Q: What is the target, and where does the binder sit?

A: It is the bacterial UPF0227 protein Shew_1627. A 93-residue minibinder lays its first two helices across a mostly helical site with a hydrophobic centre and polar edges. All structures and outcomes here are computed predictions, not assay measurements.

Q: The target sequence is: MILYFHGFDATSPGNHEKMRQLQFVDPDVRLISYSTLHPKYDMQYLLNEVSRQLTQSDDPAPLAIGVGLGGYWAERIGFLNGLKTVMINPNLHPEDNMLGKIDRPEEYADIASKCVSQFREKHKGRGMCILSRQDEVHDNQAVASILAPFYPIVWDEEQRHKFPSLAAHLAEIKAFKEQQ

The starting binder is: SEEDEEILRELVELLRILMRMLAEAEDDRFARQVIRVIVRIVEELFDLFGTDSVRGAYEEAMKKAKEAYEDPKKNKEKLLKAARRFIEKLEGR

Backbone model:
Amino acid sequence: MILYFHGFDATSPGNHEKMRQLQFVDPDVRLISYSTLHPKYDMQYLLNEVSRQLTQSDDPAPLAIGVGLGGYWAERIGFLNGLKTVMINPNLHPEDNMLGKIDRPEEYADIASKCVSQFREKHKGRGMCILSRQDEVHDNQAVASILAPFYPIVWDEEQRHKFPSLAAHLAEIKAFKEQQ
Amino acid sequence: SEEDEEILRELVELLRILMRMLAEAEDDRFARQVIRVIVRIVEELFDLFGTDSVRGAYEEAMKKAKEAYEDPKKNKEKLLKAARRFIEKLEGR
């Protein structure tokens, strides 16, 4: 089972295409449909929904995967549930870069966003981060410097921020999910 | 430190959210999954902020979590009570 955490544009067609490609890794790909607009509400929803989804599968090794803002949530919710996590161009600072996009971006400045680096030591080796060198939105060198102590960083030379195709990385994601 | 007290407050808030989810849970498989997350947060809180004065409440919470995992309908209220006592001891350390 793969739990897919979409980015800020929840209705982007790119989400469907990435989920279709992820069926190469595991045919059971499930969308975690959260609002992206209400951070405290989204936290409670995600805690509840992911627990519910996990009870509906016998997979001993479920994978959480997220893009952009979905990478932020996949890391945190995945850690709390003991899941391997794949983060694609993750938004590490939504309190700053969601300013003007939602009503209460300051809700991302909760301790869960600060404490993830402390929790990351316990999540070490259970995450994988894929970063676009050509990302026009985020400073992925800075993202790599934060995450590299905890997770392998996989650089993509062709994709931009929205990361429309996972095709070059599907074999590595599959190996990561299946590794003991 | 001020940062440590902020970390404590946010983790305790997260634990209270999970305790509410457990209290409202009607499905045993769902309740068991929530208990696993509760255990992870209780362990983290004790790792970061545990003292000898908190250890007894921690051990009681972990014991009740095991019992609640085995039979959630019977034992979840006992876990919730033990978790509230753990929080009280932890905040008063």
């Amino acid at each position: 089972m793969i739990l897919y955490f979409h980015g800020f544009d929840a209705t982007s067609p790119g989400n469907h295409e990435k989920m279709r490609q992820l069926q190469f890794v595991d045919p059971d790909v499930r969308l975690i449909s959260y609002s992206t607009l209400h951070p405290k509400y989204d936290m409670q929803y995600l805690l509840n929904e992911v627990s519910r989804q996990l009870t509906q599968s016998d997979d001993p090794a479920p994978l959480a995967i997220g893009v952009g803002l979905g990478g932020y949530w996949a890391e945190r919710i995945g850690f709390l549930n003991g899941l391997k996590t794949v983060m694609i161009n993750p938004n590490l600072h939504p309190e700053d870069n969601m300013l003007g996009k939602i009503d209460r971006p300051e809700e991302y400045a909760d301790i869960a966003s600060k404490c993830v680096s402390q929790f990351r030591e316990k999540h070490k080796g259970r995450g994988m981060c894929i970063l676009s060198r050509q990302d026009e939105v985020h400073d992925n060198q800075a993202v790599a410097s934060i995450l590299a102590p905890f997770y392998p960083i996989v650089w993509d030379e062709e994709q931009r921020h929205k990361f429309p195709s996972l095709a070059a990385h599907l074999a590595e994601i599959k190996a990561f999910k299946e590794q003991q | 430190s001020e940062e440590d007290e902020e970390i404590l407050r946010e983790l305790v808030e997260l634990l209270r959210i999970l305790m509410r989810m457990l209290a409202e849970a009607e499905d045993d498989r769902f309740a068991r999954q929530v208990i696993r997350v509760i255990v992870r947060i209780v362990e983290e809180l004790f790792d970061l902020f545990g003292t000898d004065s908190v250890r007894g409440a921690y051990e009681e919470a972990m014991k009740k979590a095991k019992e609640a995992y085995e039979d959630p309908k019977k034992n979840k209220e006992k876990l919730l009570k033990a978790a509230r006592r753990f929080i009280e001891k932890l905040e008063g350390r």

The first candidate changes D to E at position 27, L to S at 48, R to K at 55 and N to F at 75. What happens?

A: Only L48, in helix 2, reaches the target, grazing Q118. The modelled interaction gets stronger, and all four substitutions carry forward. S48 hydrogen-bonds to target Q118, which may help, though its contribution isn't isolated.

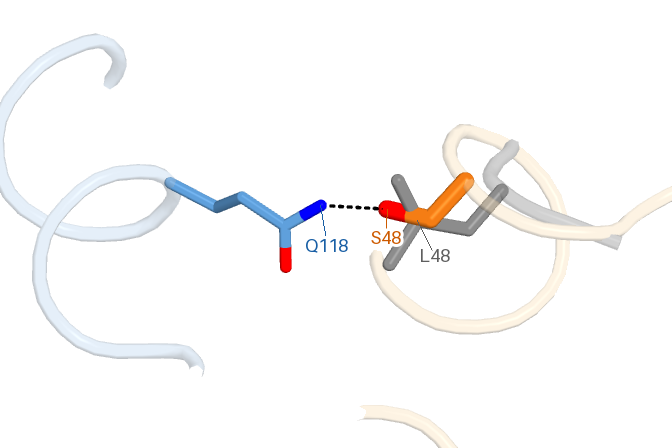
L to S at position 48 beside target Q118, with the old side chain gray, the new one orange and target residues blue. Only one of the repeated predictions is pictured each time, with dashes for its possible hydrogen bonds; the text goes by what most predictions agree on, which may be fewer bonds.

Q: Building on that, what about I to N at position 17?

A: I17, in helix 1, rests against target Q44. Predicted binding is far worse. Asparagine still meets Q44, and binder L18 gains target L47, so the contacts alone don't explain the drop.

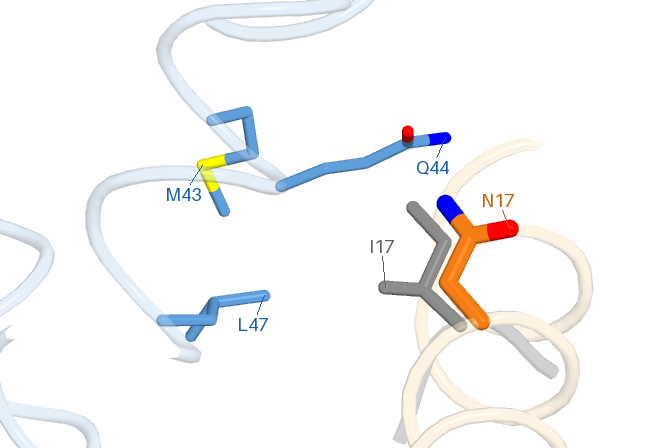
I to N at position 17, with target M43, Q44 and L47.

Q: And L to M at position 11, L to V at 14, M to L at 21 and Q to D at 33?

A: Along helix 1, L11 touches target C115 and F119, L14 target M43, and M21 target L47 and N48. Q33, in helix 2, meets target S51 and L54 and hydrogen-bonds to N81. The modelled interaction gets much weaker, with no reliable placement. Reshaping so many contacts may spoil the fit.

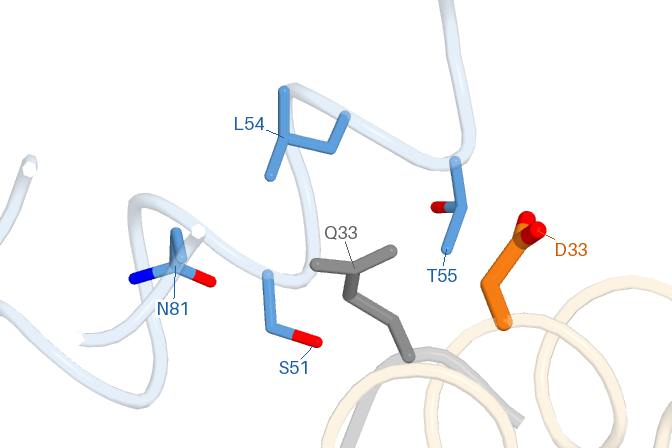
Q to D at position 33, with target S51, L54 and N81.

Q: What does E to Y at position 10 do?

A: E10, in helix 1, lies against target S113 and K114, hydrogen-bonding to S113. Predicted binding is about the same, so glutamate stays. Tyrosine leans on target D110 and I111, perhaps offsetting the lost bond.

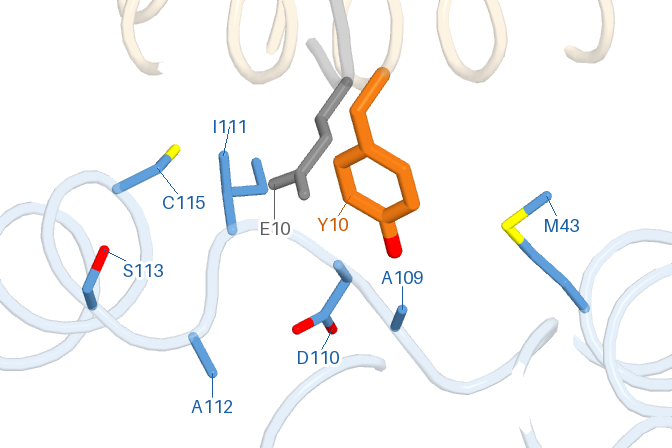
E to Y at position 10, with target D110, I111 and S113.

Q: How about I to L at position 17, F to E at 30, V to H at 37 and E to W at 44?

A: I17 touches target Q44. In helix 2, F30 meets target S51 and R52, V37 meets target L80, and E44 forms a salt bridge with target K122. This candidate is predicted to bind far worse and has no dependable pose. Polar replacements for hydrophobic contacts may contribute.

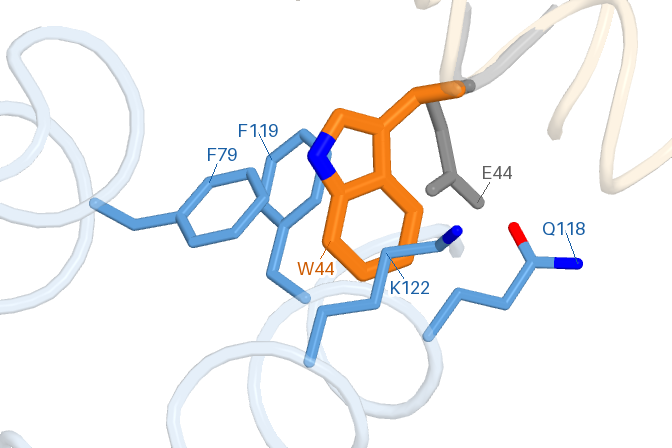
E to W at position 44, overlaid on the earlier pose, with target F79, F119 and K122.

Q: And E to L at position 10?

A: This removes the glutamate bonded to target S113, and the modelled interaction gets weaker. Leucine contacts target D110, I111 and C115, apparently compensating less well than tyrosine.

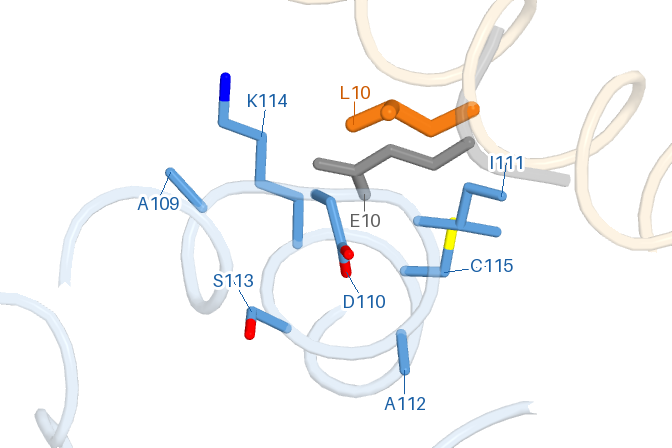
E to L at position 10, with target D110, I111, S113 and C115.

Q: What of E to I at position 10, M to V at 21 and E to T at 44?

A: The originals engage target S113 and K114, L47 and N48, and K122, respectively. Predicted binding falls sharply, leaving the placement uncertain. All three replacements are beta-branched, which could strain the helices.

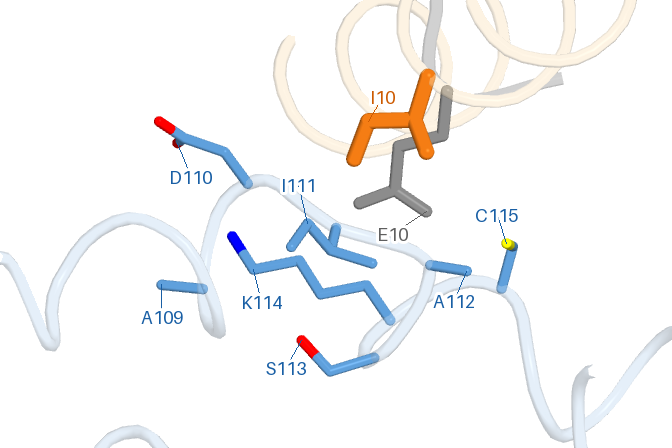
E to I at position 10, with target S113 and K114.

Q: Suppose we change E to M at position 6, E to G at 13 and R to D at 40?

A: In helix 1, E6 pairs with target K114 and E13 grazes target M43; R40, in helix 2, covers target F79 and L80. The modelled interaction gets far weaker, without a trustworthy pose. Altered charges or helix-loosening glycine could be responsible.

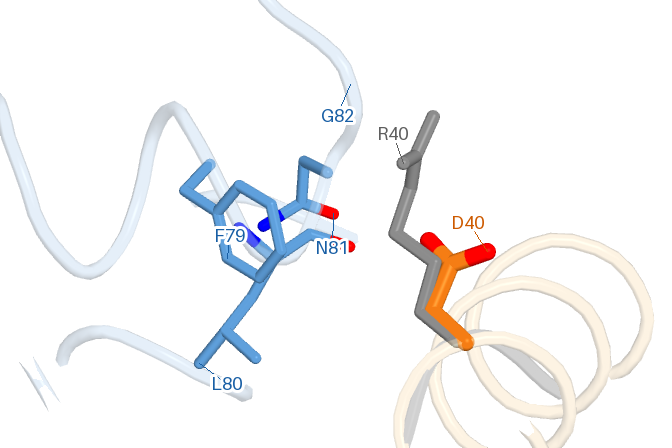
R to D at position 40, overlaid on the earlier pose, with target F79 and L80.

Q: What about E to L at position 44?

A: E44 makes the salt bridge to target K122. The candidate is predicted to bind better and becomes the best design so far. Leucine nestles against target F79, Q118, F119 and K122, although binder R40 loses its packing against target L80. This aromatic patch seems to value a fitting hydrophobic side chain above the charge pair.

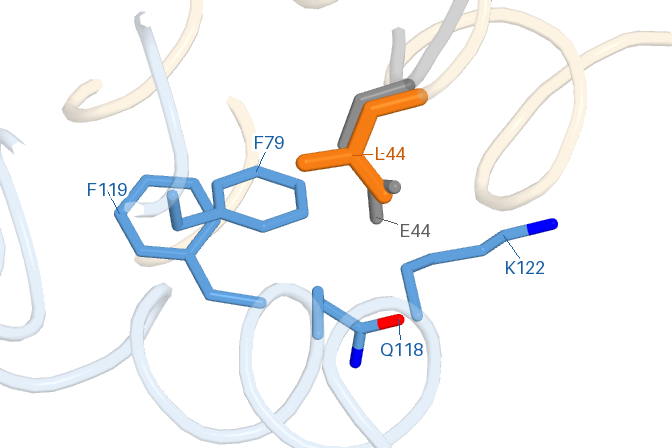
E to L at position 44, with target F79, Q118, F119 and K122.

Q: And E to L at position 10, I to Q at 17, F to L at 30 and Q to R at 33?

A: E10 now hydrogen-bonds to the target backbone at S113, K114 and C115. I17 touches target Q44 and L47, F30 target S51 and R52, and Q33 target L54. Predicted binding is worse. The binder shifts: L10 meets target D110 and K114, Q17 makes only glancing contact, L30 loses target R52, and R33 adds target S51. Binder L11 also leaves its partners. Lost bonds and packing probably both matter.

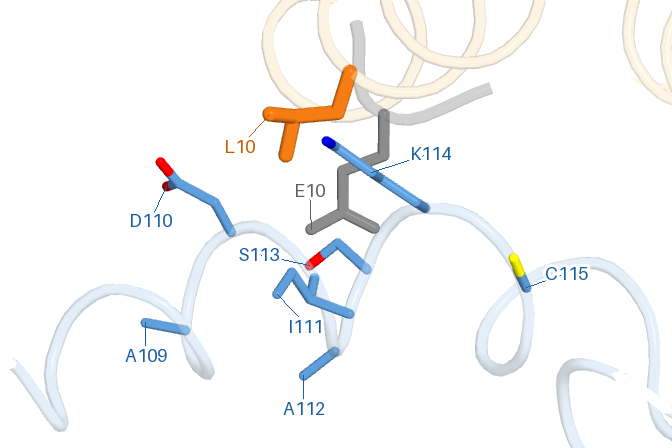
E to L at position 10, with target D110, S113, K114 and C115.

Q: How about E to W at position 10, L to M at 11 and D to Y at 47?

A: E10 holds that backbone, L11 touches target C115 and F119, and D47, in helix 2, pairs with target K122. The modelled interaction gets much weaker. W10 bonds to the target backbone at D110, M11 only brushes target C115, and Y47 meets target K122 without a salt bridge. Any of these exchanges could be costly.

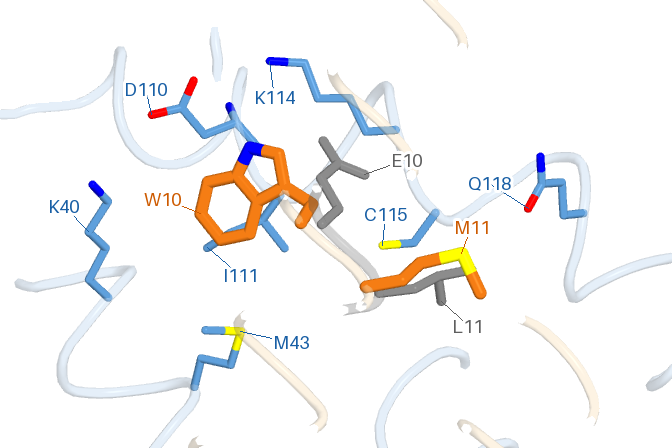
E to W at position 10 and L to M at 11, with target D110, I111 and C115.

Q: What follows from E to V at position 13, I to Q at 17, F to W at 30 and L to N at 44?

A: E13 skims target D110, while I17, F30 and L44 sit against patches around target L47, S51 and F119, respectively. Predicted binding is far worse, with no convincing pose. Making two hydrophobic contacts polar is a plausible cause.

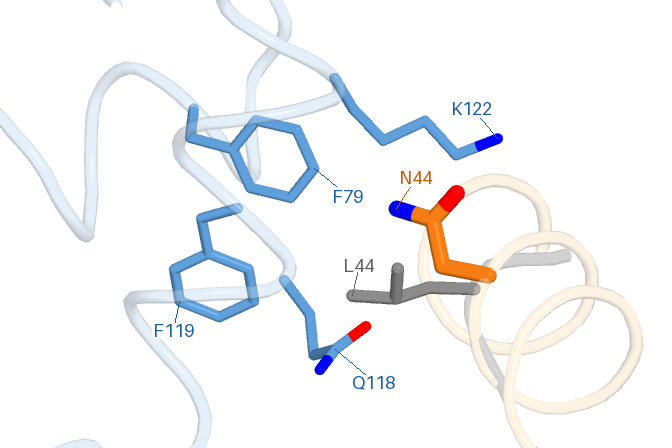
L to N at position 44, overlaid on the earlier pose, with target F79 and F119.

Q: And L to F at position 11, E to I at 13 and S to N at 48?

A: L11 meets target C115 and F119, E13 skims target D110, and S48 bonds to target Q118. The modelled interaction gets weaker. F11 keeps only C115, binder I13 and N48 make slight contact, and L44 loses target Q118. Thinner contact around Q118 and F119 may explain it.

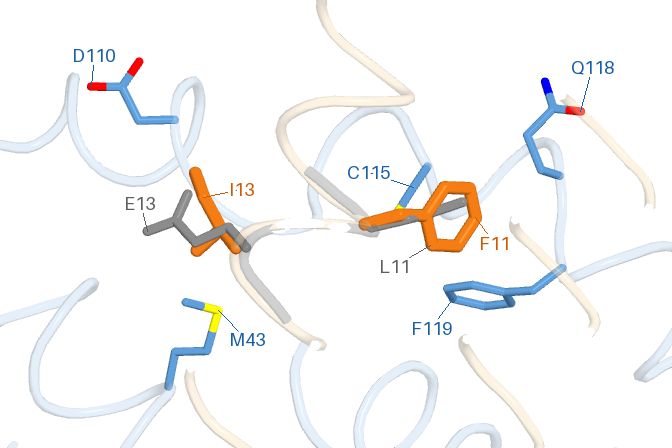
L to F at position 11 and E to I at 13, with target M43, D110, C115 and F119.

Q: What does F to Q at position 30 do?

A: F30 lies across target S51 and R52. The candidate is predicted to bind far worse. Glutamine merely grazes target T55, and binder E10, R29 and L44 lose some packing, suggesting that the ring steadies the wider interface.

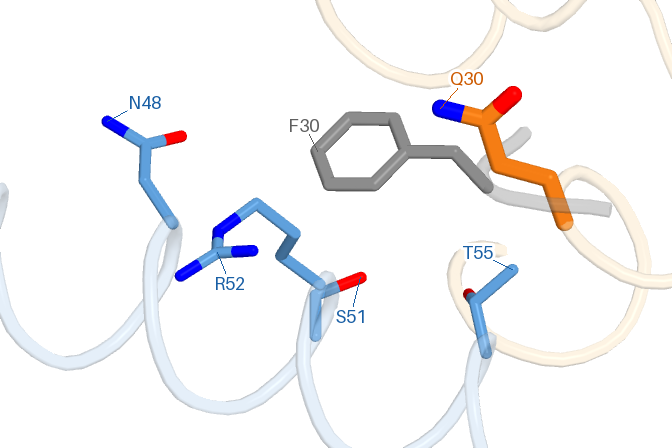
F to Q at position 30, with target S51, R52 and T55.

Q: What about E to D at position 13, S to L at 48 and M to I at 62?

A: E13 skims target D110, S48 bonds to target Q118, and M62, in helix 3, has no lasting target contact. The modelled interaction gets stronger, so all three carry forward. D13 and I62 make no regular contact, the restored L48 and binder I7 rest on target Q118, and L14 gains target L80. The serine's bond appears dispensable, but no single substitution can take the credit.

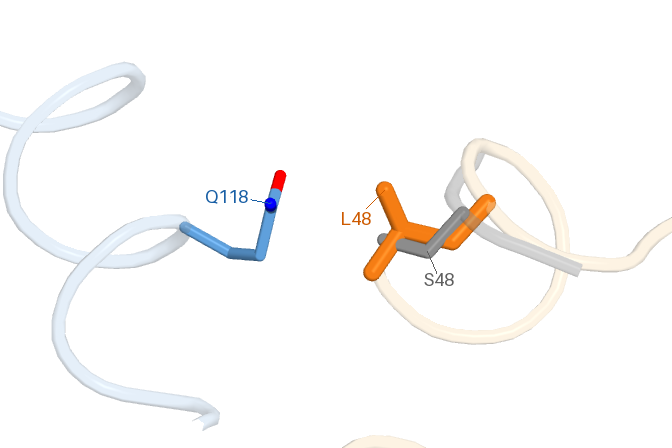
S to L at position 48, with target Q118.

Q: And E to D at position 6, L to M at 11, Q to D at 33 and V to N at 34?

A: E6 touches target K114, L11 target C115 and F119, and Q33 target S51, L54 and N81; neighbouring V34 brushes S51. Predicted binding is much worse, and the placement is unreliable. The shorter aspartates may fail to reach their partners.

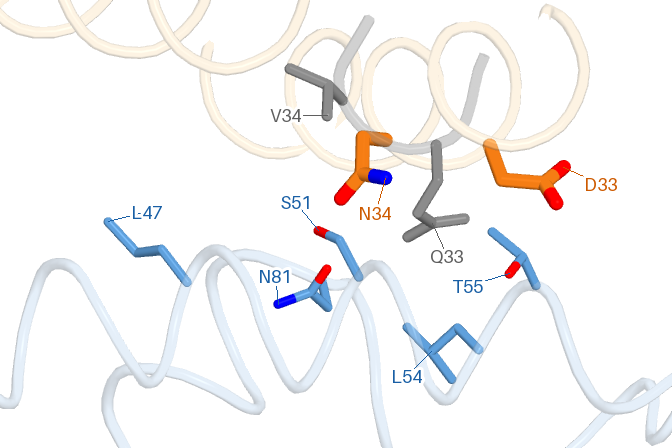
Q to D at position 33 and V to N at 34, overlaid on the earlier pose, with target S51, L54 and N81.

Q: Which design is best overall?

A: The one that differs from the start by D13, E27, L44, K55, I62 and F75. It is predicted to bind far better than the start, with a confidently modelled interface: SEEDEEILRELVDLLRILMRMLAEAEEDRFARQVIRVIVRIVELLFDLFGTDSVKGAYEEAIKKAKEAYEDPKKFKEKLLKAARRFIEKLEGR

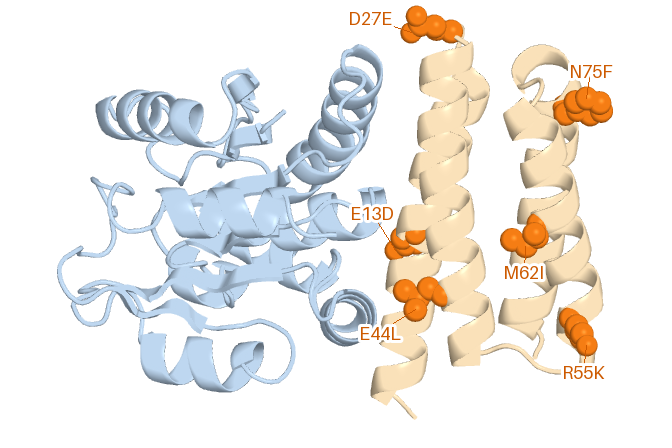
The final complex, with the target pale blue, the binder pale orange and changed side chains as orange spheres.

Q: What does this target want from a binder?

A: The predictions favor a hydrophobic face, most clearly isoleucine at position 17 against target Q44 and L47, phenylalanine at 30 across target S51 and R52, and leucine at 44 beside target F79 and F119. Binder I7, L11, L14, M21, V37, I41 and L48 complete that face, though none is varied alone.

Around it, they favor glutamate at 10 bonding to the target backbone from S113 to C115, with tyrosine tolerated in an earlier design. The best model also pairs Q33 with target N81, R40 with the target backbone at F79 and L80, and D47 with target K122. The predictions argue against polar amides at 17 or 30, leucine at 10, and replacing several established contacts at once.